# Shaping an antibody against a bacterial carrier protein

The starting design was an antibody Fv, with heavy (HC) and light (LC) variable domains, set against a bacterial carrier domain-containing protein. Nothing here was measured: every structure and outcome is a prediction.

Target: MNDENLNKLTDVFRTLFNYPDLVLHDGLVAADVPGWDSFNHINLIINIEEEFGVQFTNDEVTKMQNIGDLKKILALKIPA

Starting design: VH: EVQLVESGGGLVKPGGSLRLSCAASGYTFTSYTIHWVRQAPGKGLEWIGYIYPAKGTAHYNEKFKTRFTISVDKAKNSAYLQMNSLRAEDTAVYYCTRFNRETTAFDYWGQGTLVTVSS VL: DIQMTQSPSSLSASVGDRVTITCRASEDIYGYLAWYQQKPGKVPKLLIYDASSLQTGVPSRFSGTGSGTDYTLTISSLQPEDVATYFCQQTVLIPYTFGQGTKLEIK

In silico complex, binder last:
């Protein structure tokens, strides 16, 4: 995933969770980010889909255990 | 030049309240989070929390969440730390500092203001 | 919370010595580590960010290395003005946490 797309993804997280200095390292999990509950997880997915013009399947969302997983799945869906 | 200047420290009795001020200058105030960090005499540094002036949103170390409130006045380029129910262990020098998300570090610190909580 | 442990707590060295201070995090901090210098009676000053990047205006005798949980600050040739307490800090996750400090003195 290129730097421009990583910056876009980071901005989605920072805005949604009101955590303007958040860094998206691959090991980041929901428990690390204040306010990342089930409701905001759904909102996060919607905001990413909107920002990148993609759609995730239920199976893909279920497989997202950390930010590394999200980055991999997203990179496969972004047009080249 | 970037400057942060704390004020409002002093002597206060246990159970009392005190409001510290942090006046910022030399940069776009709304572009950076302002953090409060304290240092007890002869001790290390302890992070209290931050405020993001652009949104007025704050986050706290759980240790202080019930007694301390961080706020901002954008018109005065100032952040504030309201401290309530003060205890002797709150005696420290209190710093405001700016977090730079590009370097992921506190790049500028104020001179600090001393709060002494004593009977 | 991520705990930061510095070693040693204090040390004495001679002018010109190579000085090494270590910092250990309780979990991987992915290189998001800063080093600060606090001279006696003064405020903390940023030396190193992102584990190894030198802040503007900091002398080149200061350097940082490390990854994962283990990080090191090195002063290649100690100068008299380097008398200070040095702190590491993880900047990966709030609540941000600091090492307990290392007091450096000249023999």
């Amino acid at each position: 995933m290129n730097d421009e797309n990583l910056n876009k993804l980071t901005d989605v997280f920072r805005t949604l969770f009101n955590y303007p200095d958040l860094v998206l390292h691959d090991g980041l999990v929901a428990a690390d980010v204040p306010g990342w509950d089930s409701f905001n997880h759904i909102n996060l997915i919607i905001n990413i889909e909107e920002e990148f013009g993609v759609q995730f399947t239920n199976d893909e969302v279920t497989k997202m255990q950390n930010i590394g997983d999200l980055k991999k799945i997203l990179a496969l869906k972004i047009p080249a | 030049e970037v400057q942060l200047v704390e004020s409002g420290g002093g002597l206060v009795k246990p159970g009392g309240s005190l409001r510290l001020s942090c006046a910022a200058s030399g940069y776009t105030f709304t572009s950076y989070t302002i953090h409060w960090v304290r240092q007890a005499p002869g001790k290390g540094l302890e992070w209290i929390g931050y405020i993001y002036p652009a949104k007025g949103t704050a986050h706290y170390n759980e240790k202080f969440k019930t007694r301390f409130t961080i706020s901002v006045d954008k018109a005065k380029n100032s952040a504030y730390l309201q401290m309530n129910s003060l205890r002797a262990e709150d005696t420290a020098v209190y710093y405001c500092t700016r977090f730079n998300r590009e370097t992921t570090a506190f790049d500028y610190w104020g001179q600090g203001t001393l709060v002494t909580v004593s009977s | 919370d991520i705990q930061m442990t510095q070693s040693p707590s204090s040390l004495s060295a001679s002018v010109g010595d190579r000085v090494t201070i270590t910092c250990r995090a309780s979990e991987d901090i992915y290189g998001y580590l800063a080093w600060y210098q606090q001279k006696p009676g003064k405020v903390p000053k940023l030396l190193i960010y992102d584990a190894s990047s030198l802040q503007t205006g900091v002398p080149s005798r200061f350097s940082g290395t490390g990854s994962g949980t283990d990080y090191t600050l090195t002063i290649s040739s100690l100068q008299p003005e380097d008398v200070a307490t040095y702190f590491c800090q993880q900047t990966v996750l709030i609540p941000y946490t600091f090492g307990q400090g290392t007091k450096l003195e000249i023999k």

Numbering runs sequentially along each chain. Binder residues are marked HC or LC, and unmarked residues belong to the target.

The antibody sat on a mostly looped surface. HC T33, HC Y50 and HC Y52 surrounded P20, with HC Y50 also hydrogen bonding to the N18 backbone. D21 accepted a hydrogen bond from HC T33, lay against HC F99 and formed a salt bridge with HC R101. HC H59 rested on P34.

LC Y30 and LC V92 met H25, LC Y32 covered V23, and LC L93 touched D32. LC I94 leaned on Y19 and hydrogen bonded to it through its own backbone.

## Design 1

The changes were T to Q at HC position 33, T to F at HC 57 and I to V at LC 94. By the model, this design was much less likely to bind than the start, the initial running best. No reliable pose emerged. Longer glutamine may have misplaced the hydrogen bond to D21, while valine offered Y19 less surface.

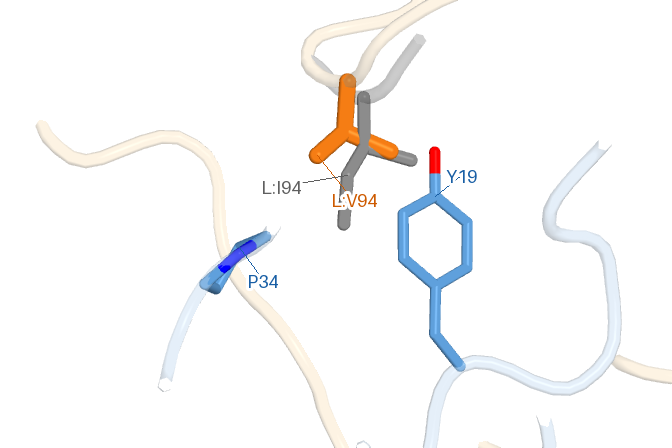
I to V at LC 94 near Y19 and P34, overlaid on the earlier pose, with the old side chain gray, the new orange and target residues blue. The close-ups each come from a single predicted structure, whose polar contacts are dashed; the text goes by what most predictions agree on, which may be fewer bonds.

## Design 2

HC took T to R at position 33 and R to S at 101, and LC took L to I at 93. Predicted binding became far less likely. The model could not place the antibody with confidence. Arginine can pair with aspartate, but probably fitted poorly where compact threonine had nestled against P20 and D21.

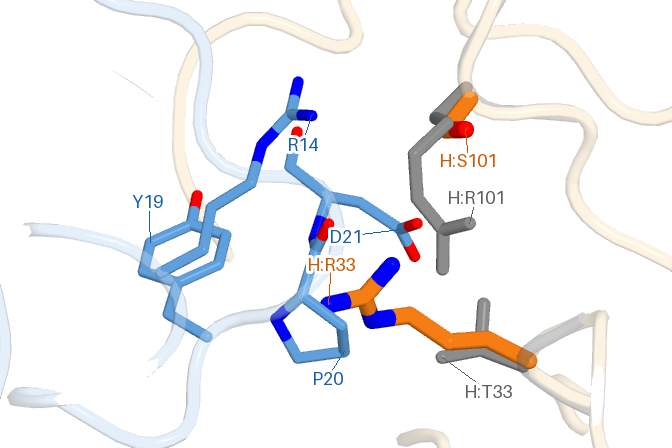
T to R at HC 33 and R to S at HC 101, overlaid on the earlier pose beside R14, P20 and D21.

## Design 3

Within LC, Y to N at position 30, Y to L at 32 and L to Y at 93 made binding much less likely in the model. The docking became uncertain, perhaps because H25 and V23 both lost their broad aromatic partners.

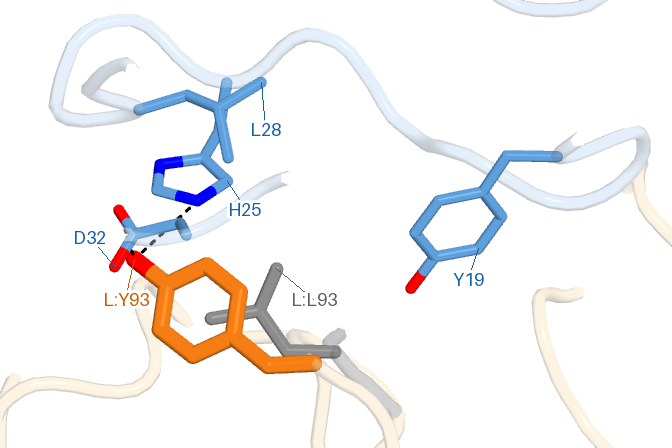
L to Y at LC 93, with Y19, H25, L28 and D32.

## Design 4

This design combined T to G at HC position 57, A to I at HC 58 and V to I at LC 92. The model judged it more likely to bind, and it became the running best.

LC I92 kept the contact with H25, offering a larger nonpolar surface. HC G57 only grazed N18, as threonine had, and HC 58 still had no steady contact. Elsewhere, HC R101 now packed against D21. A subtly better fit is plausible, but no single change can take the credit.

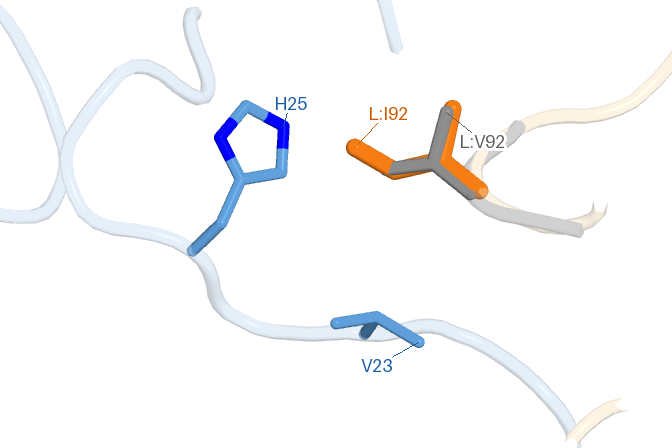
V to I at LC 92, beside V23 and H25.

## Design 5

Three LC changes, I to P at position 92, I to V at 94 and Y to P at 96, gave a design far less likely to bind, by the model. It had no dependable pose. In the running best, this loop reached H25, Y19 and P34. Proline restricts backbone angles, so the pair may have bent it out of shape.

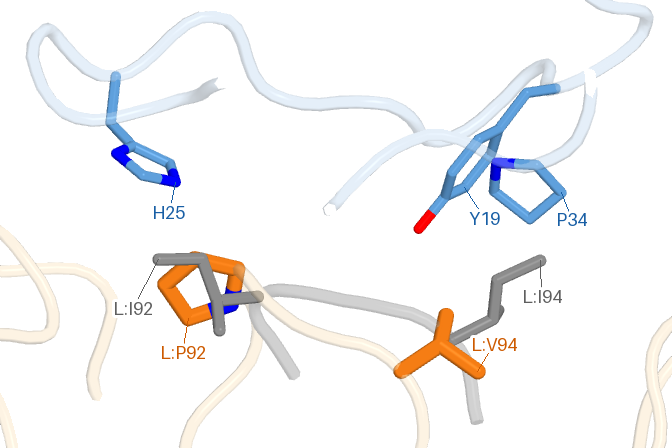
I to P at LC 92 and I to V at LC 94, with Y19, H25 and P34.

## Design 6

HC received K to N at position 55, G to R at 57 and F to R at 99. The result was predicted to be less likely to bind than the running best.

New contacts did form. HC N55 hydrogen bonded to N18, and HC R57 bonded to its backbone while packing on N18 and P20. HC R99 added a salt bridge and a hydrogen bond to D21, but brought positive charge near R14. Meanwhile, HC T33 left P20, HC Y50 lost its bond to N18, and HC H59 left P34. Those losses and the repulsion may have outweighed the gains.

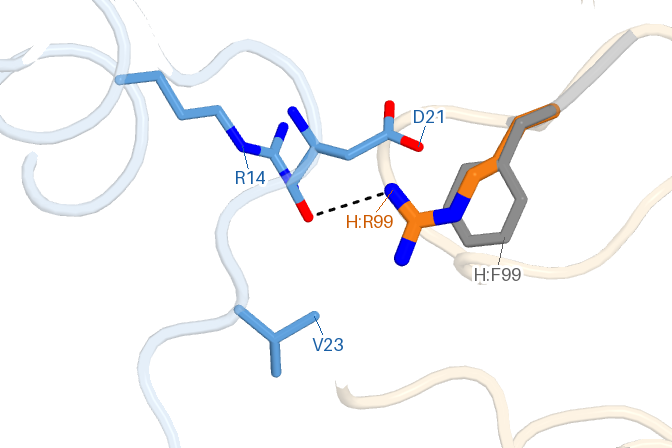
F to R at HC 99 near R14, D21 and V23, with the old binder overlaid on the new pose.

## Design 7

With Y to D at HC position 52, F to L at HC 99 and I to P at LC 94, the modelled chance of binding fell sharply. No convincing complex formed. The rings against P20 and D21 were gone, and proline lacks the backbone NH that may have supplied the bond to Y19.

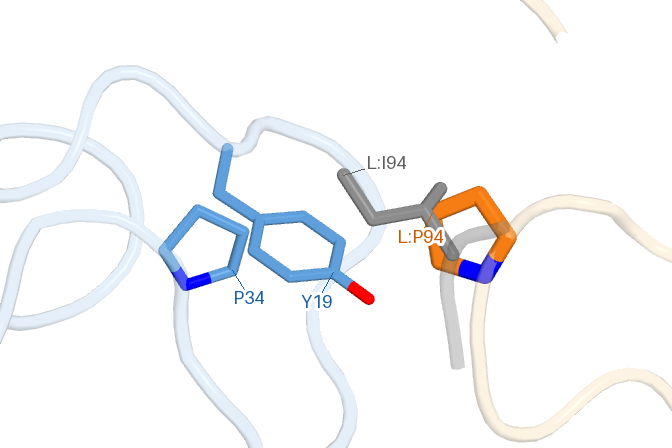
I to P at LC 94, beside Y19 and P34.

## Design 8

Next came G to L at HC position 57, T to Y at HC 104 and I to T at LC 92. Binding was much less likely, according to the model, which settled on no clear pose. Bulky residues replaced small ones that had only brushed N18 and V23, possibly crowding them, while H25 lost a nonpolar partner.

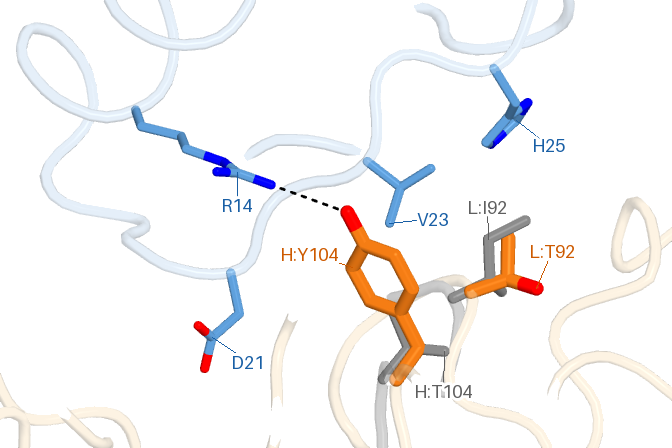
I to T at LC 92 and T to Y at HC 104, with D21, V23 and H25.

## Design 9

Y to R at HC position 50 accompanied I to K at LC 94 and Y to V at LC 96. The model rated this design far less likely to bind. Its placement was unreliable. Flexible, charged side chains were probably poor substitutes against the rings of P20, Y19 and P34.

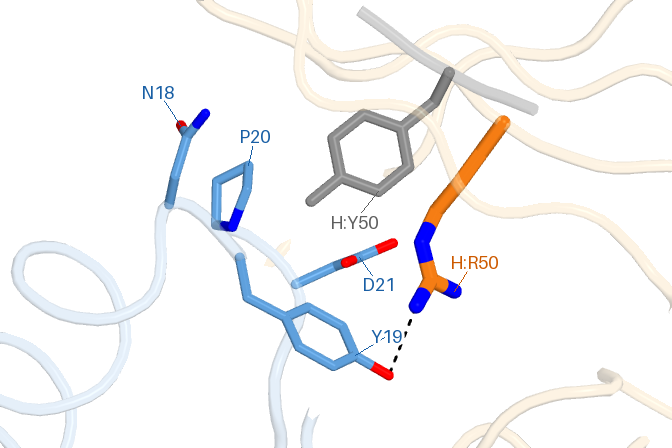
Y to R at HC 50, with N18, Y19, P20 and D21.

## Design 10

Here the changes were G to I at HC position 57, Y to F at LC 30 and I to F at LC 92. They left the antibody much less likely to bind, by the model.

HC I57 packed on N18, LC F30 reached G27 as well as H25, and LC F92 moved from H25 to L28. LC Y32 also picked up H25. However, HC Y50 lost its bond to N18 and HC H59 left P34, as in design 6. The extra bulk may have nudged the antibody off these supports.

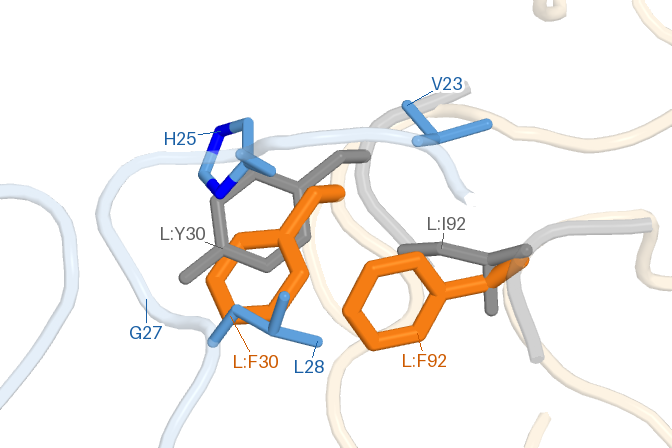
I to F at LC 92 and Y to F at LC 30, with V23, H25, G27 and L28.

## Design 11

K to Y at HC position 55, H to I at HC 59 and I to F at LC 92 sharply lowered the predicted likelihood of binding. The pose was left unresolved. In the running best, HC H59 hydrogen bonded to the backbone of F17 and N18, which an isoleucine side chain cannot do.

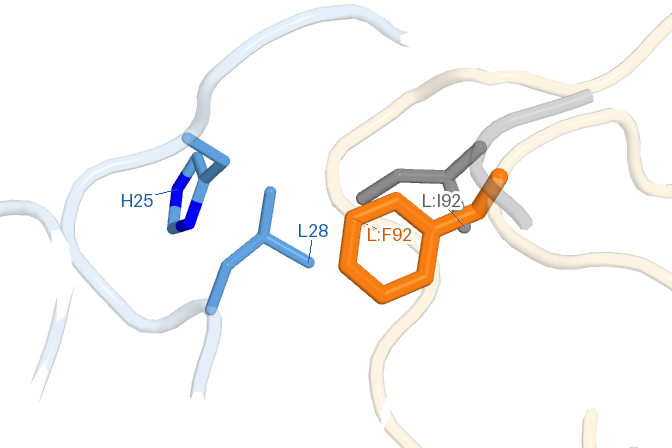
I to F at LC 92, near H25 and L28.

## Design 12

This design carried R to F at HC position 101, L to F at LC 93 and I to V at LC 94. It was far less likely to bind in the model. No trustworthy arrangement appeared. Rigid rings may have fitted badly beside the acidic D21 and D32, and valine again shortened the partner of Y19.

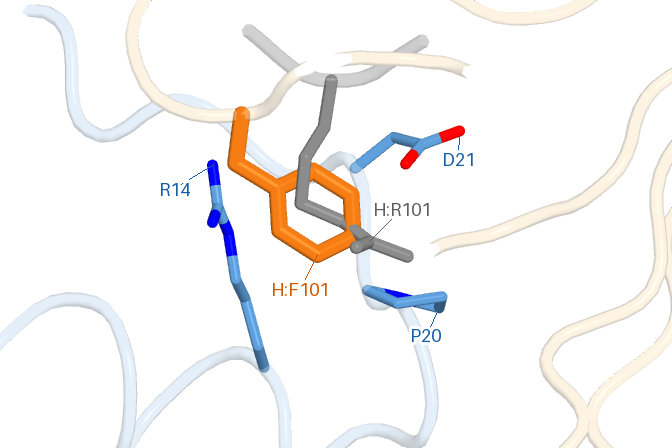
R to F at HC 101, with R14, P20 and D21.

## Design 13

After Y to L at HC position 52, Y to L at LC 30 and I to N at LC 94, the model found binding much less likely. It offered no firm pose. Leucine lacks the flat face that tyrosine presented to P20 and H25, and polar asparagine probably suited Y19 and P34 poorly.

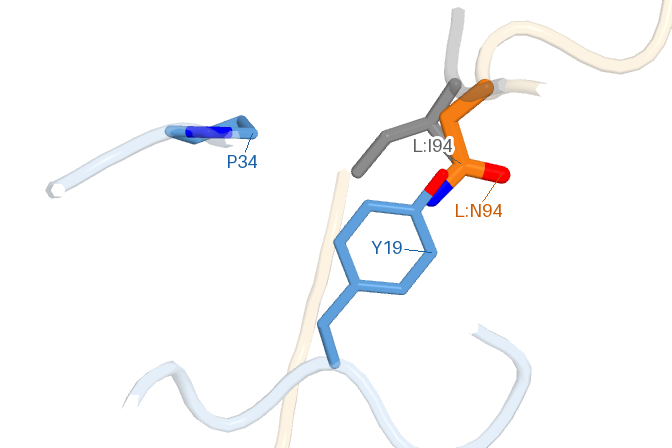
I to N at LC 94, beside Y19 and P34.

## Design 14

G to K at HC position 57 was joined by Y to S at LC 30 and Y to E at LC 32. Predicted binding was far less likely. The antibody's position became doubtful. As in design 3, both LC tyrosines were removed, and charged glutamate was presumably a poor neighbor for nonpolar V23.

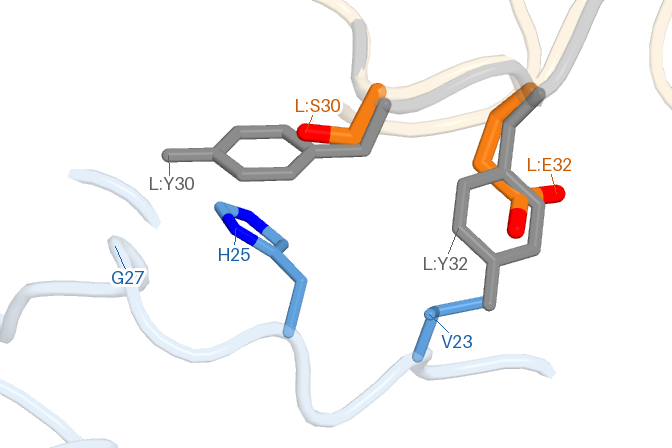
Y to E at LC 32 and Y to S at LC 30, overlaid on the earlier pose near V23, H25 and G27.

## Design 15

The combination of Y to F at HC position 52, G to R at HC 57 and L to T at LC 93 was much less likely to bind, by the model. No credible pose remained. The old contacts do not readily explain this: phenylalanine kept a ring for P20, and HC R57 had been accommodated in design 6. Shortening the side chain against D32 may have contributed.

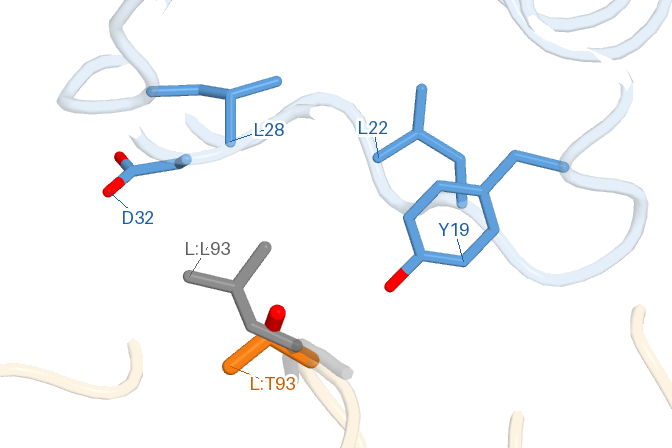
L to T at LC 93, with Y19, L22, L28 and D32.

## Design 16

T to S at HC position 33, R to Y at HC 101 and Y to R at LC 96 made modelled binding far less likely. The complex was poorly defined. Serine kept a hydroxyl for D21 but lacked threonine's methyl for packing on P20, and a ring at HC 101 may again have been awkward.

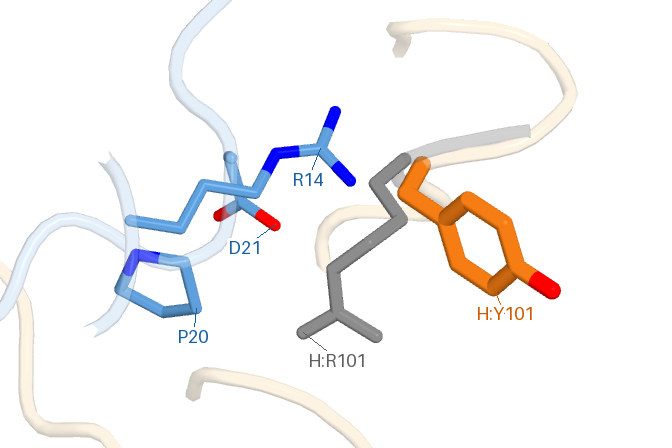
R to Y at HC 101, overlaid on the earlier pose beside R14, P20 and D21.

## Design 17

Y to K at HC position 50 came with Y to N at LC 30 and L to F at LC 93. By the model, binding was much less likely than for the running best. The docking was again unsure, plausibly because tyrosines were lost from both the N18–P20 stretch and H25.

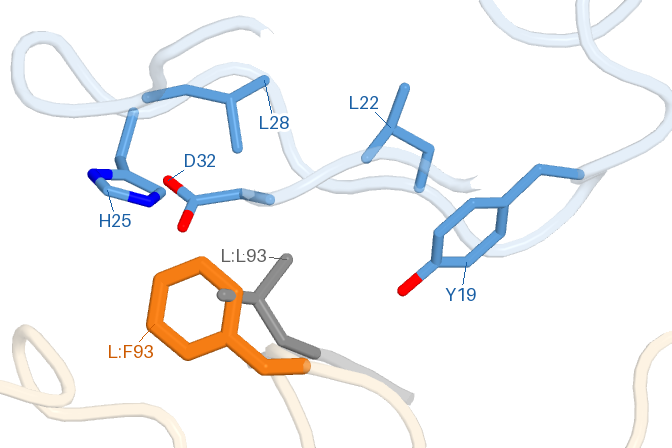
L to F at LC 93, overlaid on the earlier pose with Y19, H25, L28 and D32.

## Design 18

HC took A to S at position 54, R to G at 101 and T to P at 104. This design was more likely to bind, by the model, and became the running best.

HC R101 had bridged to D21 and bonded to the P20 backbone, but sat near the like charge of R14. HC G101 merely skimmed D21, and neither HC S54 nor HC P104 held a steady contact. LC I92 gained packing on V23, while HC T33 stopped packing on D21 but kept its hydrogen bond.

The salt bridge was therefore dispensable in this setting. Relief from repulsion may have helped, yet serine, phenylalanine and tyrosine had also removed that charge in designs that fared badly. Their companion changes could explain the difference, or glycine and proline may have favored a better loop shape.

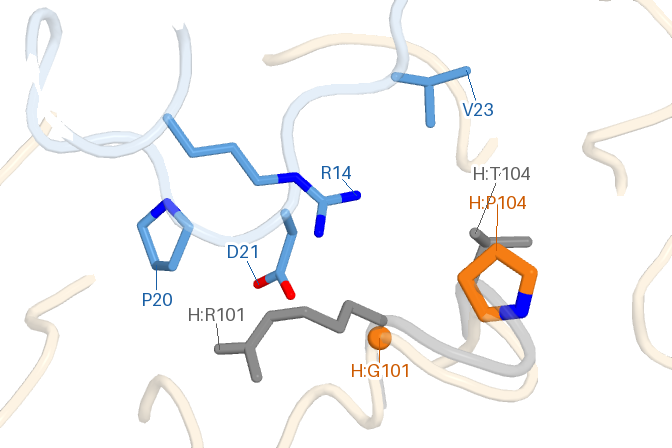
R to G at HC 101 and T to P at HC 104, with R14, P20, D21 and V23.

## What the predictions favor

The best overall was design 18, which also carried the changes from design 4. The model placed it confidently and judged it far more likely to bind than the start.

Final design: VH: EVQLVESGGGLVKPGGSLRLSCAASGYTFTSYTIHWVRQAPGKGLEWIGYIYPSKGGIHYNEKFKTRFTISVDKAKNSAYLQMNSLRAEDTAVYYCTRFNGETPAFDYWGQGTLVTVSS VL: DIQMTQSPSSLSASVGDRVTITCRASEDIYGYLAWYQQKPGKVPKLLIYDASSLQTGVPSRFSGTGSGTDYTLTISSLQPEDVATYFCQQTILIPYTFGQGTKLEIK

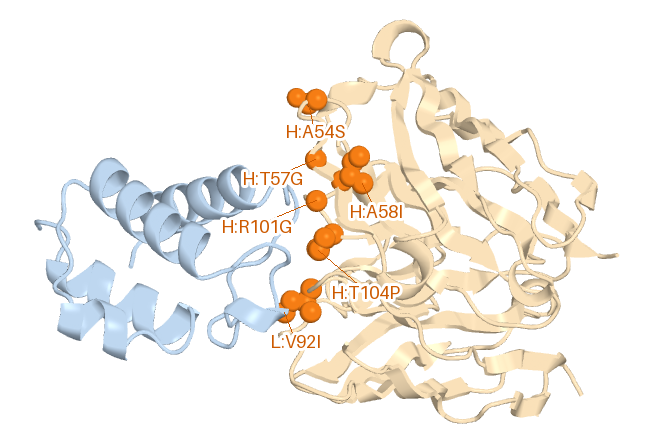
The final complex, with the target pale blue, the binder pale orange and side chains that differ from the start as orange spheres.

Because changes always came in groups, preferences at single positions remain inferences. The predictions favor tyrosines at HC 50 and HC 52 around P20, with a small hydrogen-bonding threonine at HC 33 and phenylalanine at HC 99 against D21. Polar groups on HC Y50 and HC H59 suit the target's backbone at F17 and N18.

In LC, they favor tyrosines at 30 and 32 over H25 and V23, and branched nonpolar residues along the third loop: isoleucine at 92 for V23 and H25, leucine at 93 against D32, and isoleucine at 94 for Y19 and P34.

Glycine fared best at HC 57 and HC 101. The predictions argue against bulk at HC 57, added positive charge near R14, prolines in the third LC loop, and new contacts gained at the expense of HC Y50's hold on N18 and HC H59's on P34.